A tyrosine sits on a strand of this histidine phosphatase family protein from Erysipelotrichales, with an aspartate on one side and an arginine on the other. Its ring offers a binder a broad, flat surface, while its neighbours offer opposite charges.

The target's sequence: MNIFIVRHGETEWNRIGLVQGRADNPLNENGILACKQLQTLFDQKEFQALIMSPLRRTIHTGLILTENAIVEDYRLDPRIIEKDFGISDGKPIEERHLNYPNGHAPGEESYKLVRKRMITAFKSYVKRYDKDILVISHGAAIAALMKEVSPEFDRTFVRLKNNSLTVLDGKTLEVKAFDLIGDEAAQWMKDNYK

The starting design, a 91-residue minibinder: MKAILYVRKNKTSGSQIFIFKFIDSDKNYDVFLRKDGSLKIVLNAGGEDGDLELLKLDKKNEKEAKKVAELVEEYSKKDLSVLVAGIEVEV

In silico complex, binder last:
């Protein structure tokens, strides 16, 4: 079995380069279109669960992606929500880099806490599910998970793309694919998932 | 209490999913409206491992679940394309 992980579609804050943590922004027009294009990879596929972060951008993404899929169960999981960026939320990414080069803005969630809650959630999925699942989460949250499941992973050089597909083994959490988009995601699904 | 309602019809099964995400808590209701009109209501109270169960409803949760079912009936009759992006409702 596989755990399929998708980073939510584009929001306006993504497009204009703002830090986006807990602010509950909707998908923009490009994000919706890209989700509809990615949807074709999941047509007629079966998922034991669709698990989504409780922010509208992840919920909207998951519901678009599974429009033509078979989903046994729908879940919101607060543990896979985006990193809380504290006072940096809504500010230009370059401003956060300049003012908080060590990543410790007031109210900012520690990377260790994000790693802990993400791995806790995914270990619980390994215990609960025995068929394929689809998980919709966020860039910083998925990168934190990758550090837990792949020791060679270096977060400082990772910027997950909107709508990117990551695939883990559903028993071992071994990384089978990482940050695939467009034709690469389609080819992976064709070669590895029937 | 205020919640954001997300609604989508699954074209394969014909079922509708209604997600009520409460604004001021980690609580949500997930409601499956099946093609035959039956409802499955799941309360997610933000448990650490995502323990989602239809536990004993106290008086507050019973009242909420009734209101949720009423909103499902109301919104199941509307154009769902607008509701997928989320809309604020009173529960």
């Amino acid at each position: 079995m596989n755990i399929f992980i998708v980073r939510h579609g584009e929001t306006e804050w993504n497009r204009i380069g703002l830090v986006q943590g807990r602010a509950d922004n909707p998908l923009n027009e490009n994000g919706i279109l890209a989700c509809k294009q990615l949807q074709t990879l999941f047509d007629q596929k079966e998922f034991q669960a669709l698990i989504m972060s409780p922010l509208r951008r992840t919920i909207h993404t998951g519901l678009i992606l599974t429009e033509n899929a078979i989903v046994e169960d729908y879940r919101l999981d607060p543990r896979i929500i985006e990193k809380d960026f504290g006072i940096s939320d809504g500010k230009p990414i370059e401003e956060r880099h300049l003012n908080y080069p060590n990543g410790h803005a007031p109210g900012e969630e520690s990377y260790k806490l994000v790693r802990k809650r993400m791995i806790t959630a995914f270990k619980s999925y390994v215990k609960r599910y025995d068929k394929d699942i689809l998980v919709i989460s966020h860039g910083a949250a998925i990168a934190a998970l990758m550090k837990e499941v792949s020791p060679e992973f270096d977060r400082t050089f990772v910027r997950l793309k909107n709508n990117s597909l990551t695939v883990l083994d559903g028993k071992t959490l071994e990384v089978k694919a990482f940050d695939l988009i467009g034709d690469e995601a389609a080819q992976w699904m064709k070669d590895n998932y029937k | 209490m205020k919640a954001i309602l997300y609604v989508r019809k699954n074209k394969t099964s014909g079922s509708q999913i209604f997600i009520f995400k409460f604004i001021d808590s980690d609580k949500n209701y997930d409601v499956f409206l099946r093609k035959d009109g039956s409802l499955k209501i799941v309360l997610n109270a933000g448990g650490e491992d995502g323990d989602l169960e239809l536990l004993k409803l106290d008086k507050k949760n019973e009242k909420e679940a009734k209101k949720v079912a009423e909103l499902v009936e109301e919104y199941s009759k509307k154009d769902l394309s607008v509701l997928v992006a989320g809309i604020e409702v009173e529960v």

All structures and binding outcomes here are a computer model's predictions, with nothing measured. Each candidate makes replacements in the parent, meaning the best binder so far.

## Candidate 1

With p.Leu54Thr/p.Ala85Gln, the binder ranks far better than the starting design, which the model cannot place with confidence. Thr54, on the binder's fifth strand, hydrogen bonds to the target's Arg75, something a leucine side chain cannot do. Gln85, in a loop, rests against the target's His60. The credit cannot be divided here, and both replacements carry forward.

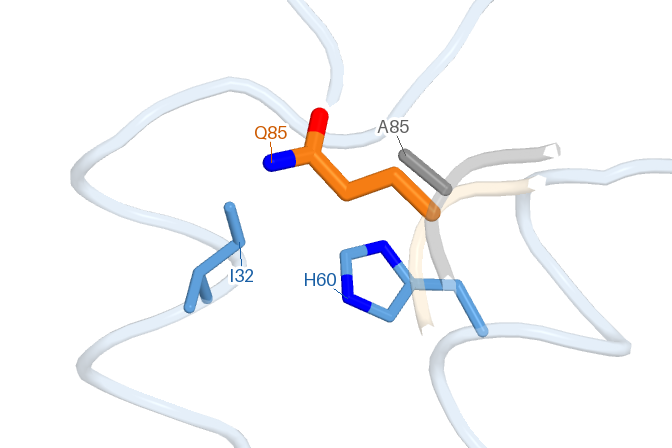
The p.Ala85Gln replacement, with the old side chain in gray, the new one in orange, and target Ile32 and His60 in blue. Only one of the repeated predictions is pictured each time, with dashes for its possible hydrogen bonds; some don't hold up in repeat predictions, and the text doesn't count them.

## Candidate 2

The combination p.Ile17His/p.Phe32His/p.Val84Ile is predicted to weaken binding sharply. On the second and third strands, Ile17 and Phe32 both lie against the target's Tyr74; His17 still does, but His32 makes no lasting contact. In the loop, Ile84 keeps target His60 and adds Leu63. Polar histidines may be poor partners for the tyrosine ring, though no replacement is tested alone.

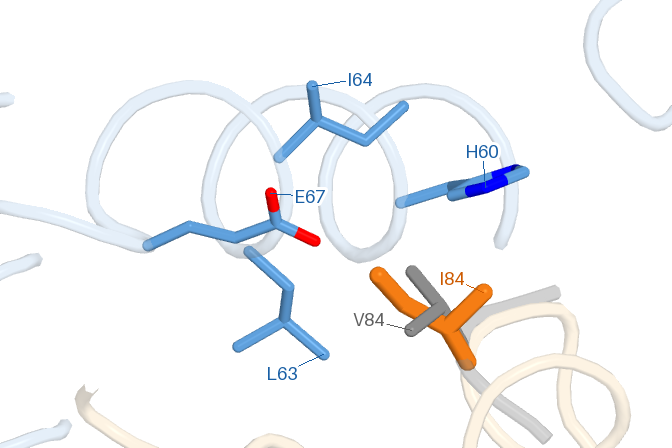
The p.Val84Ile replacement beside target His60, Leu63, Ile64 and Glu67.

## Candidate 3

Next, p.Lys21Trp/p.Thr54Asp ranks far worse than the parent. On the second strand, Trp21 touches the target's Pro54 and Leu76, as lysine does. Asp54 exchanges threonine's hydrogen bond for salt bridges to target Arg75 and Arg128. These contacts look reasonable and do not explain the drop.

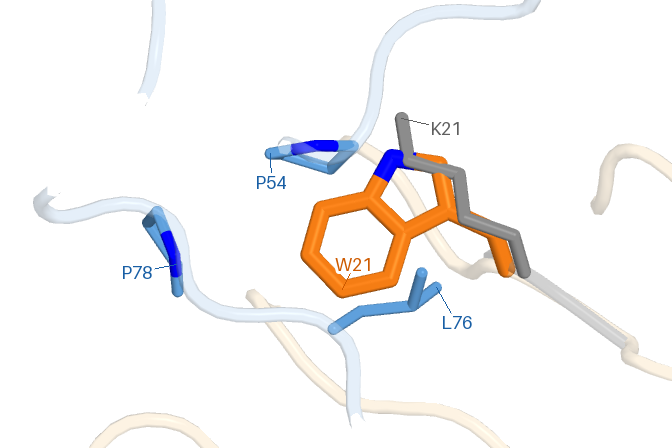
The p.Lys21Trp replacement with target Pro54, Leu76 and Pro78.

## Candidate 4

Carrying p.Ile17Ala/p.Phe32Tyr/p.Gln85Met, the design is much less likely to bind, by the model. Ala17 still touches target Tyr74, Tyr32 trades packing for a hydrogen bond to that residue's backbone, and Met85 stays on target His60. Elsewhere, the binder's Lys11 and Asn44 lose hydrogen bonds to the target's backbone. Reshaping the surface around Tyr74 may shift how the binder sits.

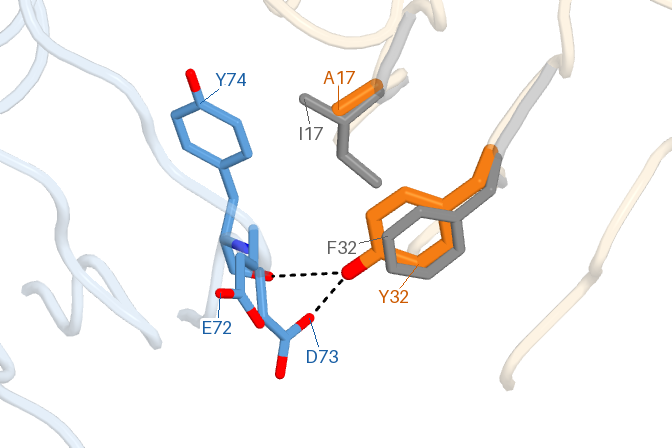
The p.Ile17Ala/p.Phe32Tyr replacements near target Glu72, Asp73 and Tyr74, with the old binder laid onto the new pose.

## Candidate 5

On its own, p.Phe32Ile probably ranks worse, so the parent stays. Isoleucine packs against target Tyr74 as phenylalanine does. A few contacts appear elsewhere, while binder Asn44 loses its hydrogen bond to that tyrosine's backbone, leaving no clear cause.

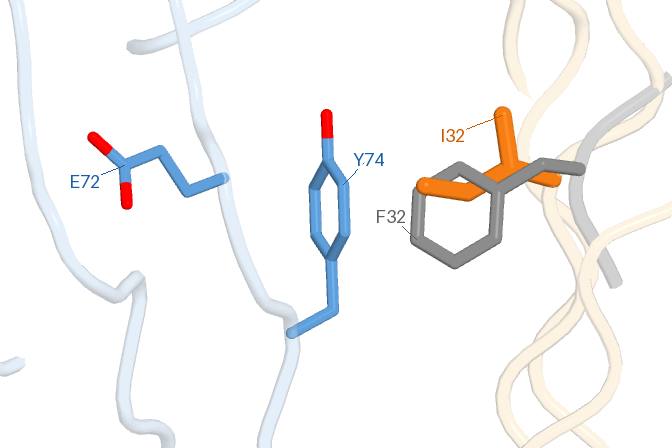
The p.Phe32Ile replacement next to target Glu72 and Tyr74.

## Candidate 6

The single replacement p.Thr54Ile is predicted to weaken binding greatly. Isoleucine leans on the target's Arg75 where threonine hydrogen bonds to it, and binder Asn44 stops packing against that arginine. Both side chains branch in the same way, which suggests that threonine's smaller size or its hydroxyl is what suits this spot.

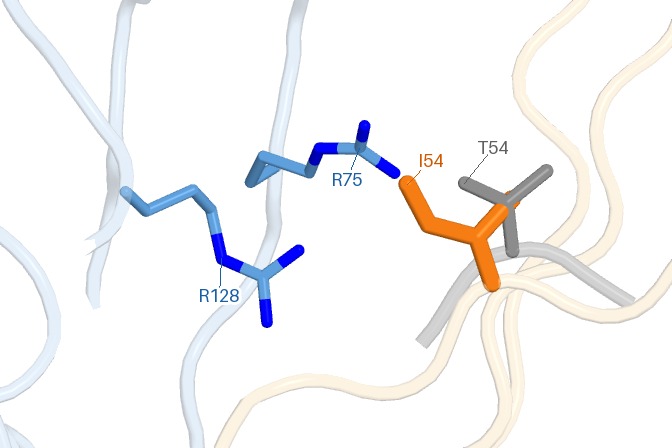
The p.Thr54Ile replacement with target Arg75 and Arg128.

## Candidate 7

With p.Lys11Met/p.Lys21Glu, the binder ranks far worse, and the model finds no reliable placement for it. In the parent, loop residue Lys11 holds target Glu67 through a salt bridge and a backbone hydrogen bond, while Lys21 lies against target Pro54 and Leu76. Losing the charge pair could matter, as could putting an acid beside nonpolar residues.

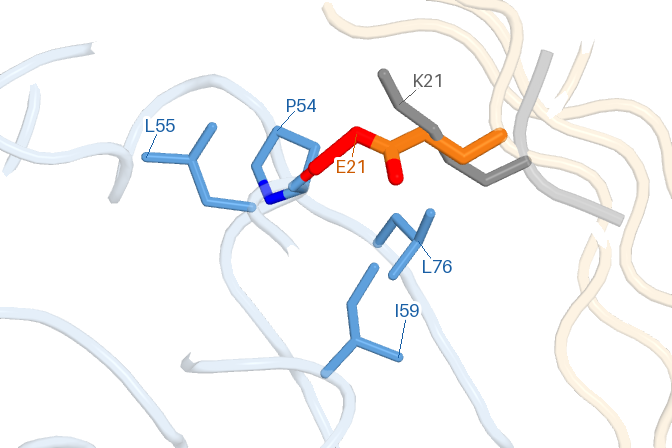
The p.Lys21Glu replacement near target Pro54, Leu55, Ile59 and Leu76.

## Candidate 8

The trio p.Tyr6Lys/p.Thr12Glu/p.Asn44Ser makes binding much less likely, by the model, and leaves the pose uncertain. In the parent, Tyr6 rests on target Arg56 and Ile59, Thr12 hydrogen bonds to target Gln44, and Asn44 bonds to target Arg75 and the Tyr74 backbone. Three separate patches change together, so none can be singled out.

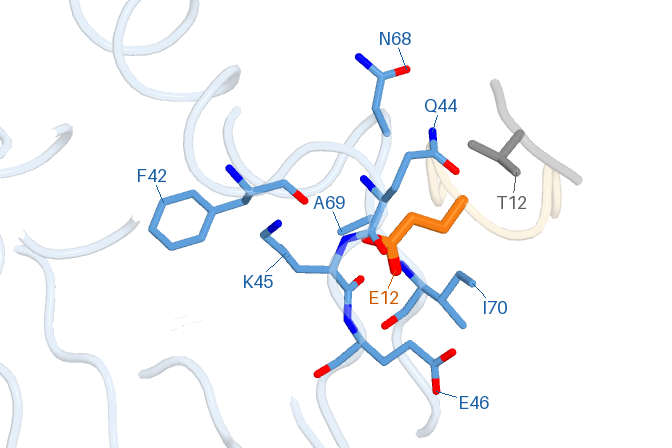
The p.Thr12Glu replacement near target Gln44, Glu46 and Asn68, with the variant laid onto the earlier design's pose.

## Candidate 9

The replacement p.Leu52Gln is predicted to strengthen binding, and this becomes the parent. On the fifth strand, Leu52 packs against target Arg75, Asp77 and Arg128, and its backbone bonds to Arg128. The backbone of Gln52 bonds to Arg75 instead, while binder Asp51 reaches target Arg79 and binder Asn44 loses its contacts. The gain may reflect this local rearrangement, since the new side chain makes no hydrogen bond to the target.

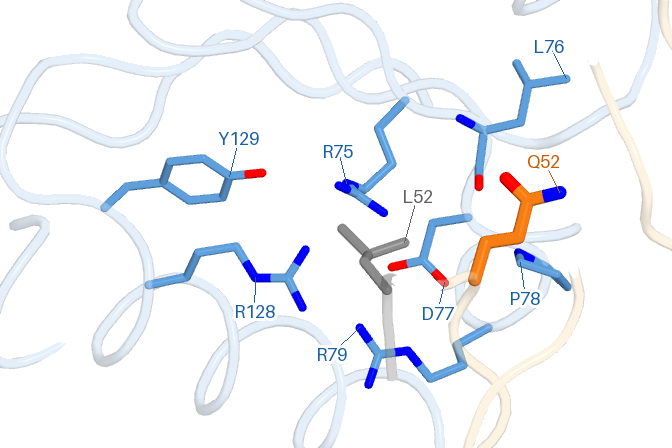
The p.Leu52Gln replacement among target Arg75, Asp77, Arg79 and Arg128.

## Candidate 10

Against the new parent, p.Arg8Asn/p.Thr12Asn ranks far worse. From the first strand, Arg8 hydrogen bonds to the target's Leu63 and Thr66 backbones and its Thr66 and Tyr74 side chains. The shorter Asn8 keeps Leu63 and bonds to target Glu67, but loses Thr66 and Tyr74. Asn12 retains threonine's bonds to target Gln44 and Asn68 and adds contacts, so the missing arginine seems the likelier cause.

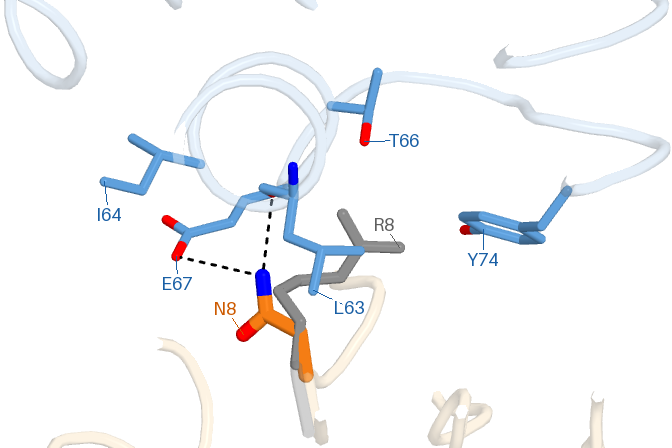
The p.Arg8Asn replacement with target Leu63, Thr66, Glu67 and Tyr74.

## Candidate 11

After p.Ile4Ala, the design is far less likely to bind, by the model, and has no dependable pose. Ile4, on the first strand, only grazes target Asp24 and Arg56, so its contacts do not account for this. It may instead support the binder's own fold.

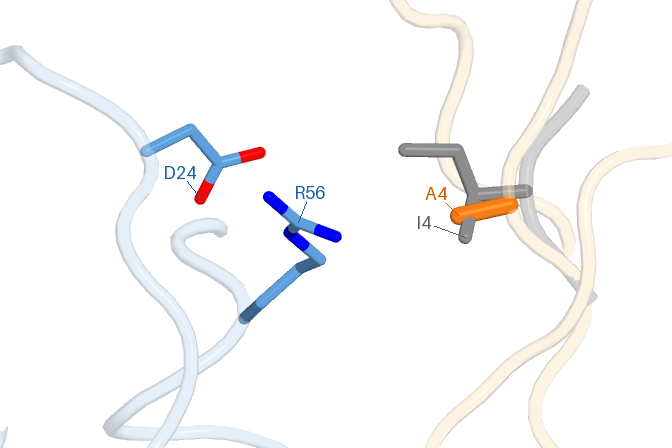
The p.Ile4Ala replacement near target Asp24 and Arg56.

## Candidate 12

Together, p.Phe32Ile/p.Val42Lys/p.Gln85Ala rank better, and all three carry forward. On the fourth strand, Val42 has no consistent partner, whereas Lys42 forms a salt bridge with target Asp73. Ile32 stays against target Tyr74, and Ala85 merely brushes target Arg56 and His60. The salt bridge is a plausible source of the gain, since Ile32 alone was probably unfavorable, but Lys42 is not tested separately.

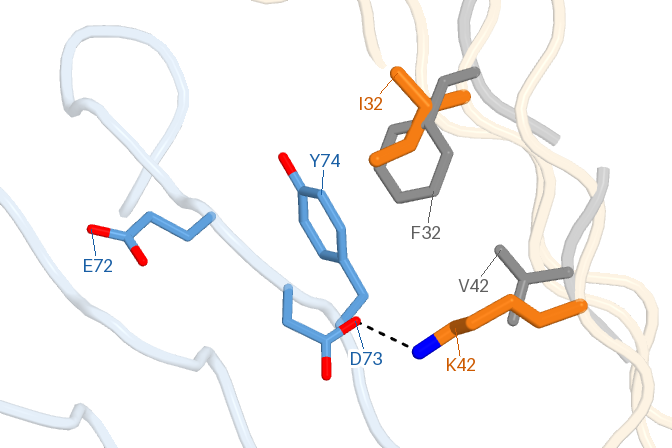
The p.Phe32Ile/p.Val42Lys replacements beside target Glu72, Asp73 and Tyr74.

## Candidate 13

The pair p.Lys9Thr/p.Gln52Leu ranks about level with the parent and is not kept. On the first strand, Thr9 only skims target Glu67, as lysine does. Leu52 gives up glutamine's contact with target Pro78, packs against Arg75 and Asp77, and moves its backbone bond from Arg75 to Arg128. The exchange appears roughly even.

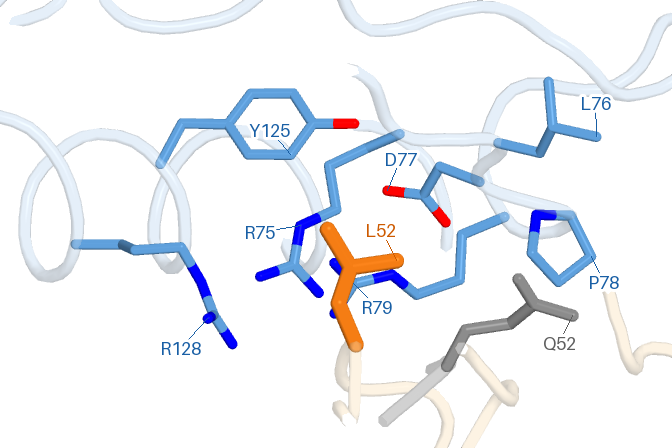
The p.Gln52Leu replacement with target Arg75, Asp77, Pro78 and Arg128.

## Candidate 14

Alone, p.Gln52Leu leaves predicted binding essentially unchanged, and the parent stands. Leu52 makes the same exchange of contacts, and binder Asp51 again switches a salt bridge from target Arg75 to Arg128. Glutamine's earlier advantage therefore seems to depend on the surrounding sequence.

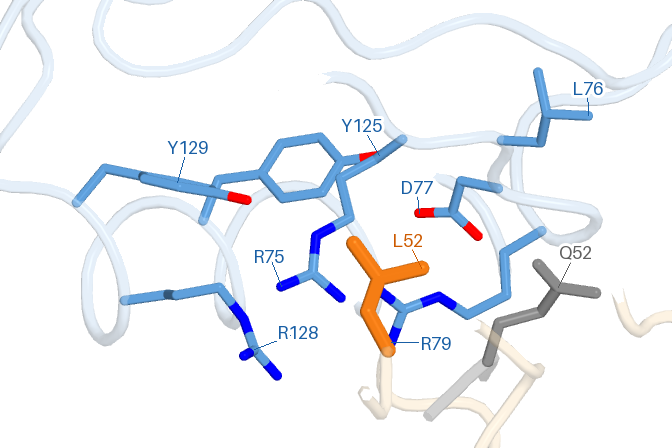
The p.Gln52Leu replacement near target Arg75, Asp77, Arg128 and Tyr129.

## Candidate 15

With p.Arg8Lys/p.Lys42Glu, binding is predicted to weaken. Lys8 gains a salt bridge to target Glu67 but loses arginine's hydrogen bonds. Glu42 puts a negative charge beside target Asp73, turning attraction into likely repulsion. Either replacement could contribute, and neither is kept.

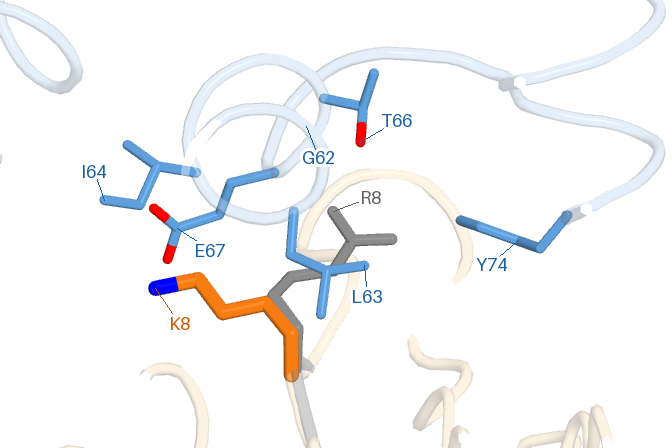
The p.Arg8Lys replacement among target Leu63, Thr66, Glu67 and Tyr74.

## What this target wants

Candidate 12 is the best overall, with a confidently modelled interface. It ranks far better than the start and differs from it by p.Phe32Ile/p.Val42Lys/p.Leu52Gln/p.Leu54Thr.

Its sequence: MKAILYVRKNKTSGSQIFIFKFIDSDKNYDVILRKDGSLKIKLNAGGEDGDQETLKLDKKNEKEAKKVAELVEEYSKKDLSVLVAGIEVEV

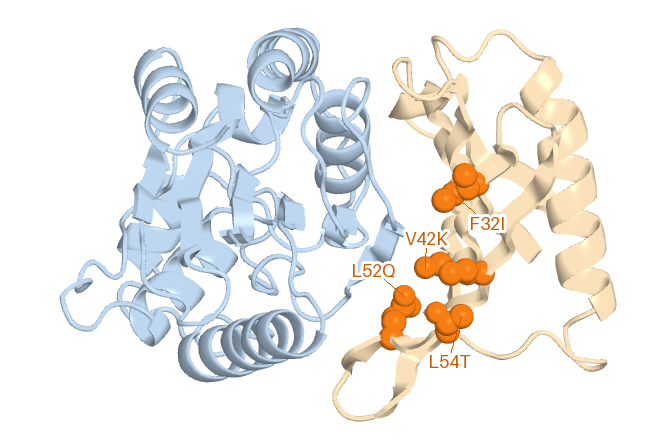
The final complex, with the target in pale blue, the binder in pale orange, and side chains that differ from the start as orange spheres.

The predictions favor nonpolar packing bordered by well-matched polar groups. Isoleucines at binder positions 17, 19 and 32 cover the target's Tyr74 and Leu76, and the long chain of Lys21 lies on target Pro54 and Leu76. The binder's Tyr6 and Val84 pack against the target's helix.

Among the polar contacts, the predictions favor arginine at position 8, whose forked tip reaches target Leu63, Thr66 and Tyr74 at once. The binder's Lys11 and Lys42 pair with target Glu67 and Asp73, its Asp51 meets target Arg75 and Arg79, and its Thr12 bonds to target Gln44. Threonine is preferred at 54, although it has no steady contact in the final model. Position 52 accepts glutamine or leucine in the final setting, and alanine suffices at 85.

The clearest things to avoid are shrinking Ile4 to alanine and putting isoleucine at 54. With less certainty, because these changes come in groups, the predictions also disfavor polar replacements against the target's Tyr74, shorter side chains at binder position 8, and an acid facing the target's Asp73.